Q: What part of the target does this minibinder cover?

A: It covers a patch on the glucose-subfamily IIA component of an Enterococcus phosphotransferase system (PTS). Strands, loops and short helical stretches form the surface, which mixes nonpolar side chains with histidines and acidic residues. All the structures and binding changes discussed here are computed predictions, and no measurement has confirmed them.

Q: The target sequence is: MIFGKKKGIFSPVKGEFIPLEEVADPVFAQKMMGDGVAVIPSSDEIVSPVVGTVTTIIEQKHALGLTMEGGQEVLVHMGIDTVELNGAPFEVYVKTGDHVEIGTPLAKMDRATVKVAGKDTVIMVIITGQQLNSHKLTKRTSVNQGDELGKL

The starting binder, our first parent sequence, is: SPLKFRLRQLRLLKFNVGEQLRIAYRKLRAGNKAVIRKIEDLKAELGALVKEYNEVDIAYQAQIARENQ

Computed backbone of the complex, before any changes:
Amino acid sequence: MIFGKKKGIFSPVKGEFIPLEEVADPVFAQKMMGDGVAVIPSSDEIVSPVVGTVTTIIEQKHALGLTMEGGQEVLVHMGIDTVELNGAPFEVYVKTGDHVEIGTPLAKMDRATVKVAGKDTVIMVIITGQQLNSHKLTKRTSVNQGDELGKL
Amino acid sequence: SPLKFRLRQLRLLKFNVGEQLRIAYRKLRAGNKAVIRKIEDLKAELGALVKEYNEVDIAYQAQIARENQ
Repeated sequence: MIFGKKKGIFSPVKGEFIPLEEVADPVFAQKMMGDGVAVIPSSDEIVSPVVGTVTTIIEQKHALGLTMEGGQEVLVHMGIDTVELNGAPFEVYVKTGDHVEIGTPLAKMDRATVKVAGKDTVIMVIITGQQLNSHKLTKRTSVNQGDELGKL
Repeated sequence: SPLKFRLRQLRLLKFNVGEQLRIAYRKLRAGNKAVIRKIEDLKAELGALVKEYNEVDIAYQAQIARENQ
């Protein structure tokens, strides 16, 4: 849907949606970094969950910062403790300053490499500074890339 | 702009405190109870950084609105 996408949060990957509270990392699960959603990926292709601008690429490439047109900060965090892999599973396709739409390719995360290293592959989409106005899903649910998960 | 630069600094500071918290929680799960105070301190630091980010962002948005008049 073209209308309303500017406030929407969409699945960054094909997989299984899980409530953020069910992520196996208390910093994320207790919303210390902010409200959000999580998807256990069944694909290596990670795409933009929002319409916005790339504002930060973390040096180890396991996380990206996006800013939506309304000024909201969005963190896309790929896996748990994957900073320790020093970028090995990640290929980032965007640069700071790039505009992104829902589904714009952001990165590849090689799930096999992450799993061999003993790390959790969950992808988290975190909105800092405010809560989502709506969560479309509240239970573990299969999702496709680009399925709506919530709204600001 | 000084506000825009500060927002960039704050994004990185918040992210880095989050990483330190994750490390500390892993140590706690592994049985190191000495990190409990560090976890409390890091949670307080993260809260302060989030608060400052929101305040600076409000100021930055107001600056942009004035510049676009």

What does the replacement F15I, in the binder's first helix, do?

A: This mutant is predicted to bind more weakly. Binder Phe15 lies against target Ile58, His62, Ala63, Leu75 and His77, whereas isoleucine reaches only Ile58. The smaller, branched side chain probably cannot cover the same surface, and phenylalanine stays.

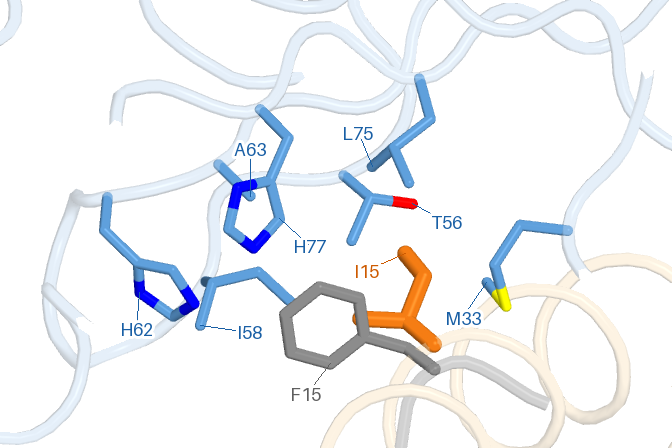
F15I, with the old side chain in gray, the new one in orange and target residues including Ile58, His62 and Leu75 in blue. Throughout, dashed lines are the polar contacts of just the one model drawn; the text goes by what most predictions agree on, which may be fewer bonds.

Q: What about R11E, on the same helix?

A: Weaker binding is predicted, so it is dropped. Binder Arg11 rests against target Glu73, and a glutamate would bring like charges together. Repulsion is only an inference, since the mutant cannot be placed reliably on the target.

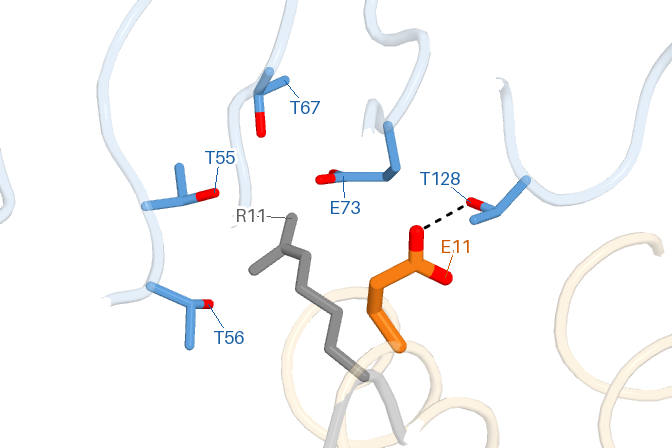
R11E, with target Thr55, Thr67 and Glu73.

Q: And R11N, E19K and R22I together?

A: The mutant is predicted to bind much more weakly. In the parent sequence, Arg11 meets target Glu73, Glu19 grazes target His62, His77 and Val83, and Arg22 lies along target Asp25, Val27 and Phe28. The new contacts are uncertain, and no single replacement can be blamed.

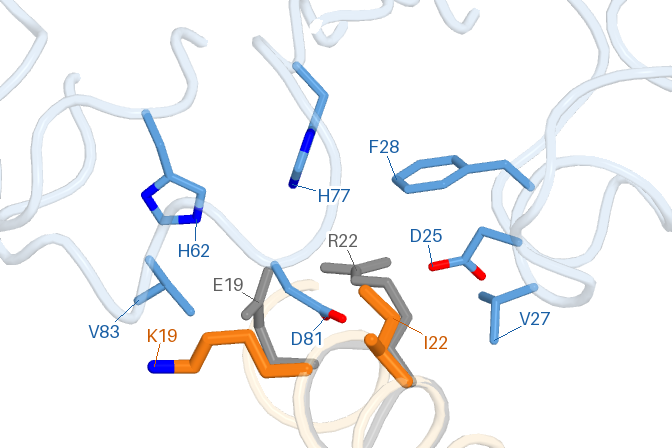
R22I and E19K laid onto the parent's pose, near target Asp25, Phe28 and His77.

Q: How does I36A, in the second helix, fare?

A: It is predicted to bind about as tightly as the parent sequence. Neither side chain keeps steady contact with the target, which may explain the indifference. Isoleucine is retained.

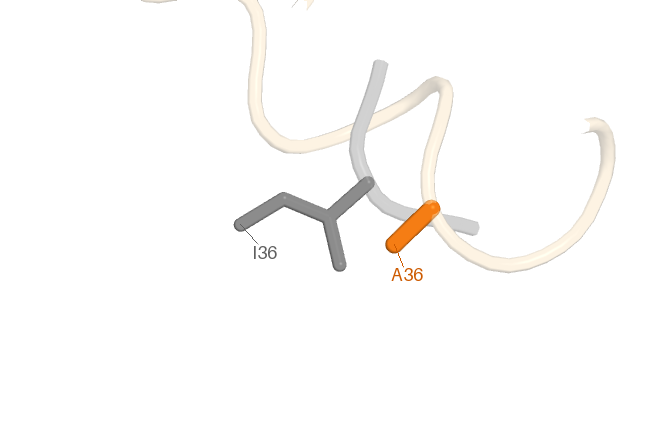
I36A, with no target residue close enough to draw.

Q: What happens with F15S, K43L and N54S?

A: Predicted binding is far weaker. In the parent sequence, Lys43 touches target Met32 and Asn54 brushes target Gly129. Removing the binder's broadly engaged Phe15 ring is a plausible cause, but the replacements come together and the mutant's placement is unresolved.

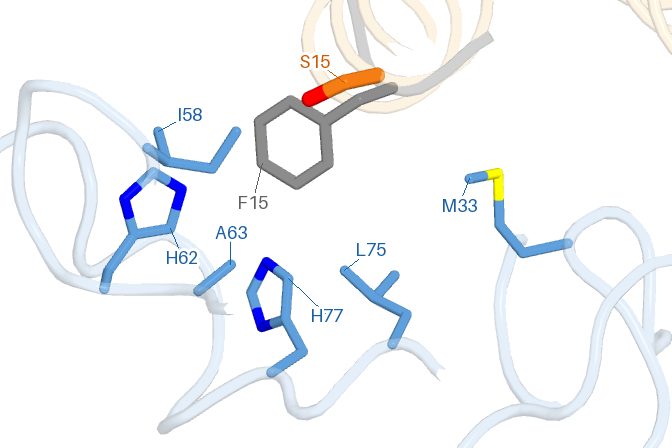
F15S laid onto the parent's pose, among target Ile58, His62, Leu75 and His77.

Q: What about R22S, Y25F and K43F?

A: This combination is predicted to bind more weakly. The binder's original Arg22, Tyr25 and Lys43 together cover target Asp25 through Phe28, plus Met32. Serine may be too short to stand in for arginine, though there is no dependable structure to show it.

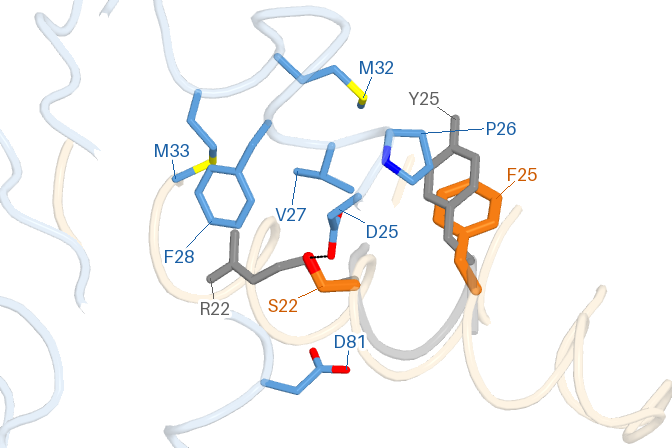
R22S and Y25F, with target Asp25, Pro26, Val27, Phe28 and Met32.

Q: And F15Y, R22H and Y53F?

A: The mutant is expected to bind much more weakly. It alters the binder's Phe15 and Arg22 sites along with Tyr53, which leans on target Glu73. Its bound arrangement is unclear, and this result cannot separate the three effects.

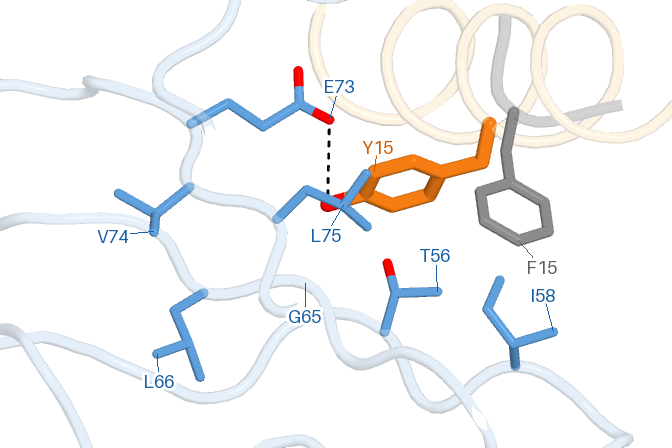
F15Y, with target Thr56, Ile58, Glu73 and Leu75.

Q: What does D41E do in the second helix?

A: Predicted binding is essentially unchanged, and the replacement is not kept. The side chain grows longer with the same charge, but neither version has a lasting contact with the target.

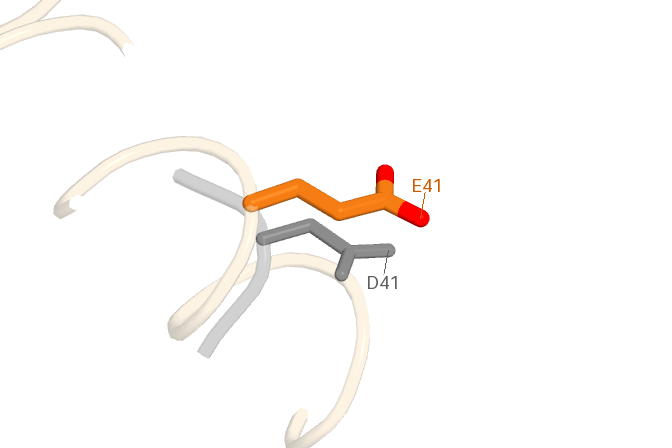
D41E, with no target residue within drawing range.

Q: How about R22K by itself?

A: It is predicted to bind more weakly. Lysine keeps the positive charge, so charge alone seems insufficient. Arginine's longer reach and flat guanidinium group may suit target Asp25, Val27 and Phe28 better, although lysine's own contacts cannot be assigned.

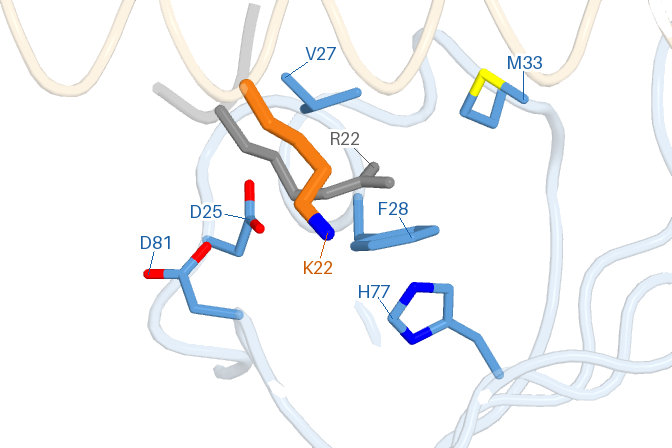
R22K, with target Asp25, Val27 and Phe28.

Q: And Y25F by itself?

A: The mutant is predicted to bind about equally well. Both rings sit against target Pro26, Val27 and Met32, so the hydroxyl appears dispensable. That points toward R22S or K43F in the earlier combination. The parent sequence is still the starting binder.

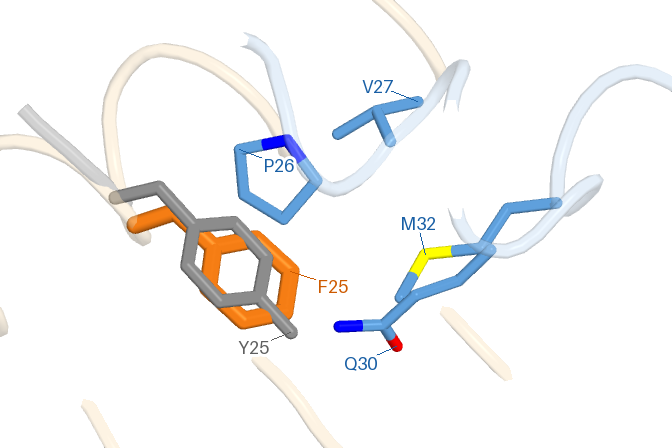
Y25F, with target Pro26, Val27, Gln30 and Met32.

Q: What comes of F15S, R22M and K43R?

A: Much weaker binding is predicted, with no trustworthy bound structure. The binder loses the Phe15 ring and the Arg22 guanidinium, at positions already sensitive to single replacements. Any effect of K43R near target Met32 is hidden among these changes.

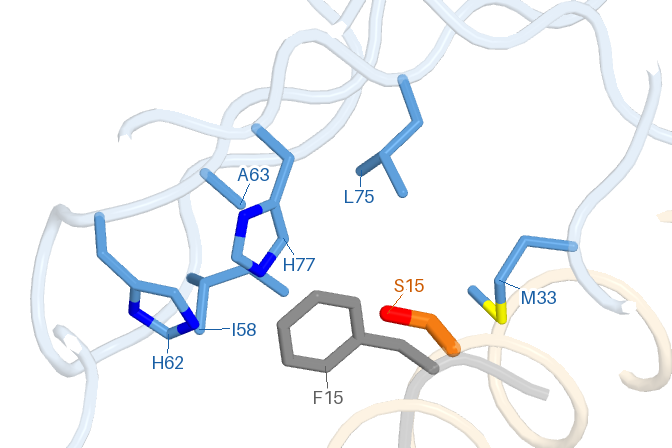
F15S, with target Ile58, His62, Ala63 and Leu75.

Q: What about K51Q, Y53F and D57N, all in the second helix?

A: This mutant is predicted to bind much more tightly and becomes the parent sequence. Binder Asp57 only skims target Gly71, whereas Asn57 hydrogen-bonds to its backbone. Binder Phe53 keeps the contact with target Glu73, and position 51 has no steady contact before or after. Elsewhere, binder Arg11 gains target Thr55 and binder Gln61 gains target Gly71, while binder Lys14 loses its salt bridge to Glu73.

An amide can donate a hydrogen bond where a carboxylate cannot, and removing a negative charge may help near an acidic surface. That makes D57N a plausible contributor, but the gain belongs to all three replacements together.

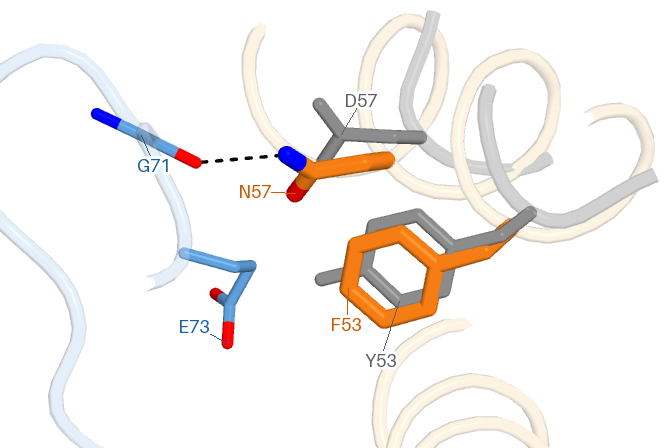
Y53F and D57N, with target Gly71 and Glu73.

Q: On that parent sequence, what do R22H, V50Q and F53N do?

A: The mutant is predicted to bind far more weakly. Binder Val50 has no steady contact to lose, but Arg22 lies beside target Phe28 and the Phe53 ring beside target Glu73. Disturbing those contacts could explain the loss, though the new geometry is uncertain.

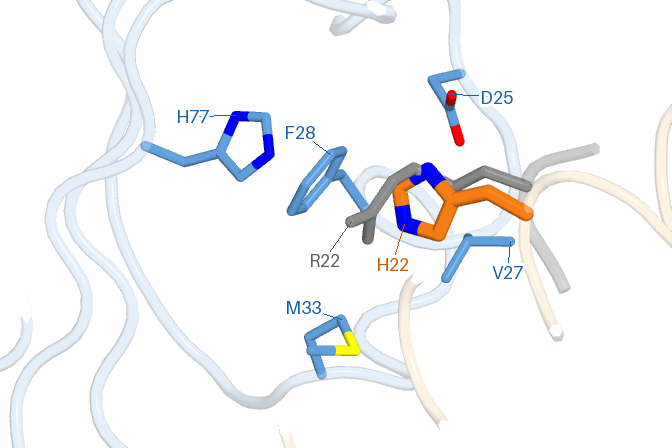
R22H, with target Asp25, Val27 and Phe28.

Q: And L46T, in the second helix?

A: It is expected to bind much more weakly. Binder Leu46 nestles against Met32 and Met33 in a target loop. Threonine is shorter, more polar and less favorable in a helix, any of which could matter; where it would sit is unresolved. Leucine stays.

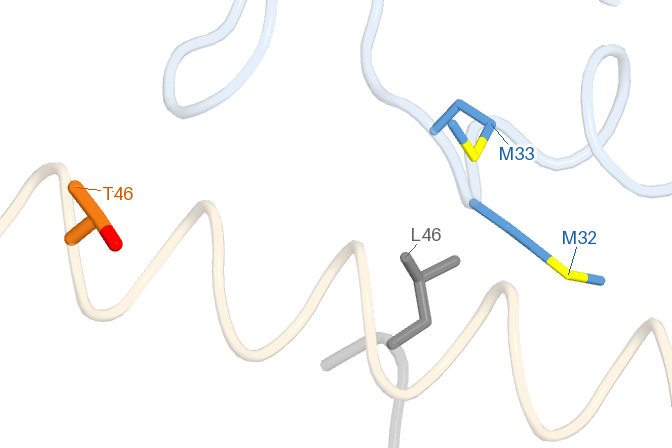
L46T laid onto the parent's pose, beside target Met32 and Met33.

Q: What does V50I do, one helical turn along?

A: The mutant is predicted to bind more tightly, and it becomes the parent sequence. Where valine has no steady contact, isoleucine just reaches target Met32. The extra carbon may extend the nonpolar surface beside binder Leu46, although so light a touch is only a partial explanation.

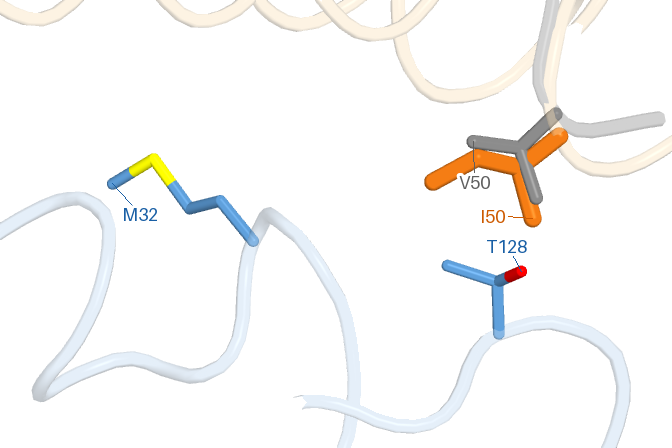
V50I, with target Met32 and Thr128.

Q: How does F15Y fare alone?

A: It is predicted to bind more weakly and is not kept. In this parent sequence, Phe15 contacts target Ile58, His62, Ala63 and Leu75. Tyrosine forms hydrogen bonds to target His62 and His77 but loses Leu75. The new bonds may not repay the lost nonpolar contact and the cost of taking a hydroxyl out of water.

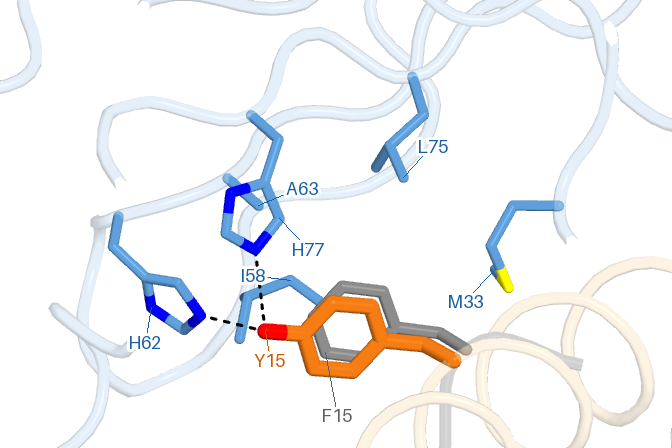
F15Y, with target Ile58, His62, Leu75 and His77.

Q: What about R22H, R29K and N54G?

A: Predicted binding is much weaker. In the parent sequence, Arg29 lightly touches target Pro26, and Asn54 now hydrogen-bonds to the backbone of target Gly129. Glycine removes that side chain and may loosen the helix, but binder Arg22 is also lost, and the mutant's contacts are too uncertain to identify a cause.

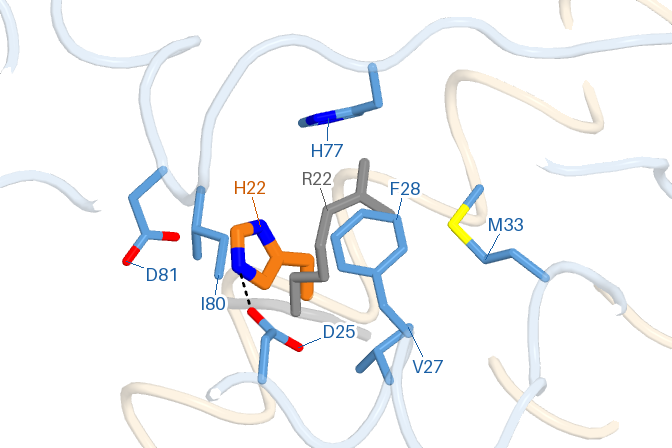
R22H, with target Asp25, Phe28 and Asp81.

Q: And K14M, R22H and R29K?

A: This mutant is also predicted to bind much more weakly, with no reliable placement. Binder Lys14 rests on target Thr128 in the parent sequence, while binder Arg22 and Arg29 face the target stretch from Asp25 to Phe28. Every mutant containing R22H fares poorly, but that replacement never appears alone.

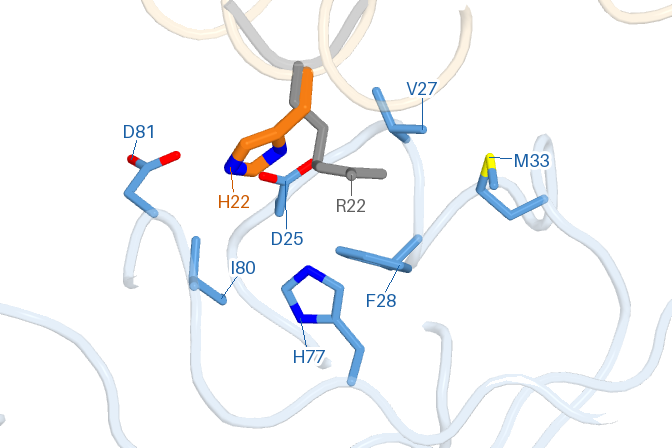
R22H laid onto the parent's pose, near target Asp25, Val27 and Phe28.

Q: What does V17T do in the first helix?

A: It is predicted to bind about as tightly as the parent sequence. Neither valine nor the similarly shaped threonine steadily engages the target, and valine is retained.

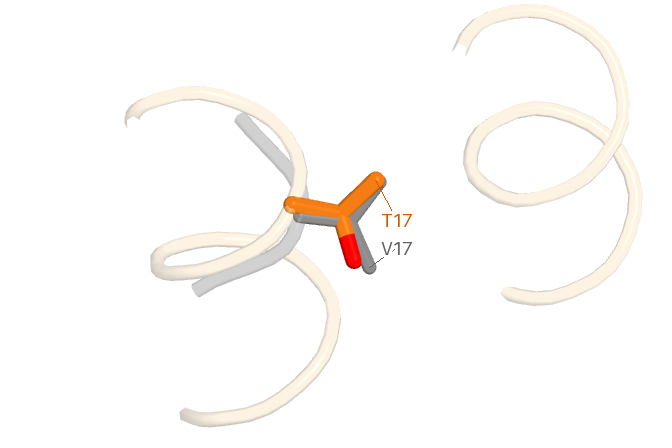
V17T, with no target residue near enough to show.

Q: Which design is best overall?

A: The one carrying V50I, K51Q, Y53F and D57N, which is predicted to bind much more tightly than the starting binder through a confidently modelled interface.

Its sequence is: SPLKFRLRQLRLLKFNVGEQLRIAYRKLRAGNKAVIRKIEDLKAELGALIQEFNEVNIAYQAQIARENQ

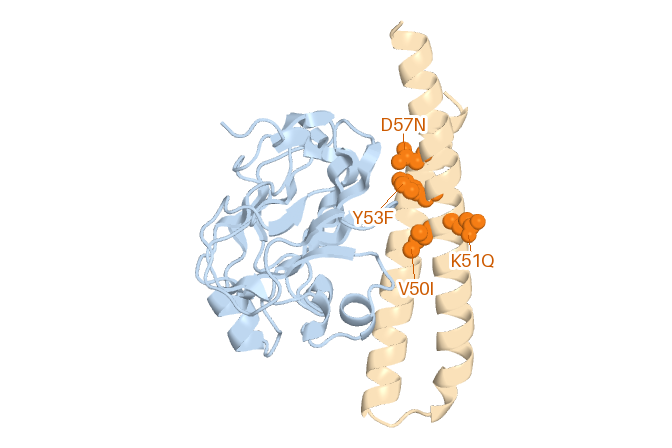
The whole final complex, with the target in pale blue, the binder in pale orange and side chains that differ from the start as orange spheres.

Q: What does this target want from a binder?

A: On the binder's first helix, the predictions favor phenylalanine at 15, against target Ile58, His62, Ala63 and Leu75, and arginine at 22, along target Asp25, Val27 and Phe28. Either tyrosine or phenylalanine serves at 25. Positive charges meet the acidic residues: in the final model, binder Arg11 forms a salt bridge with target Glu73 and a hydrogen bond with target Thr67, while binder Arg26, which no mutant alters, pairs with target Asp81 and Glu84.

On the second helix, they favor nonpolar Leu46 and Ile50 beside the target's methionine loop. They also favor Gln51, Phe53 and Asn57 as a set, with the ring against target Glu73. The binder's Asn54 and Asn57 supply hydrogen bonds to the target backbone at Gly129 and Gly71, respectively.

The predictions argue against shrinking binder Phe15 or adding a hydroxyl to it, making position 11 acidic, replacing Arg22 even with lysine, or putting a small polar residue at 46. Modest replacements at binder positions 17, 36 and 41, which lack steady target contact, make little predicted difference.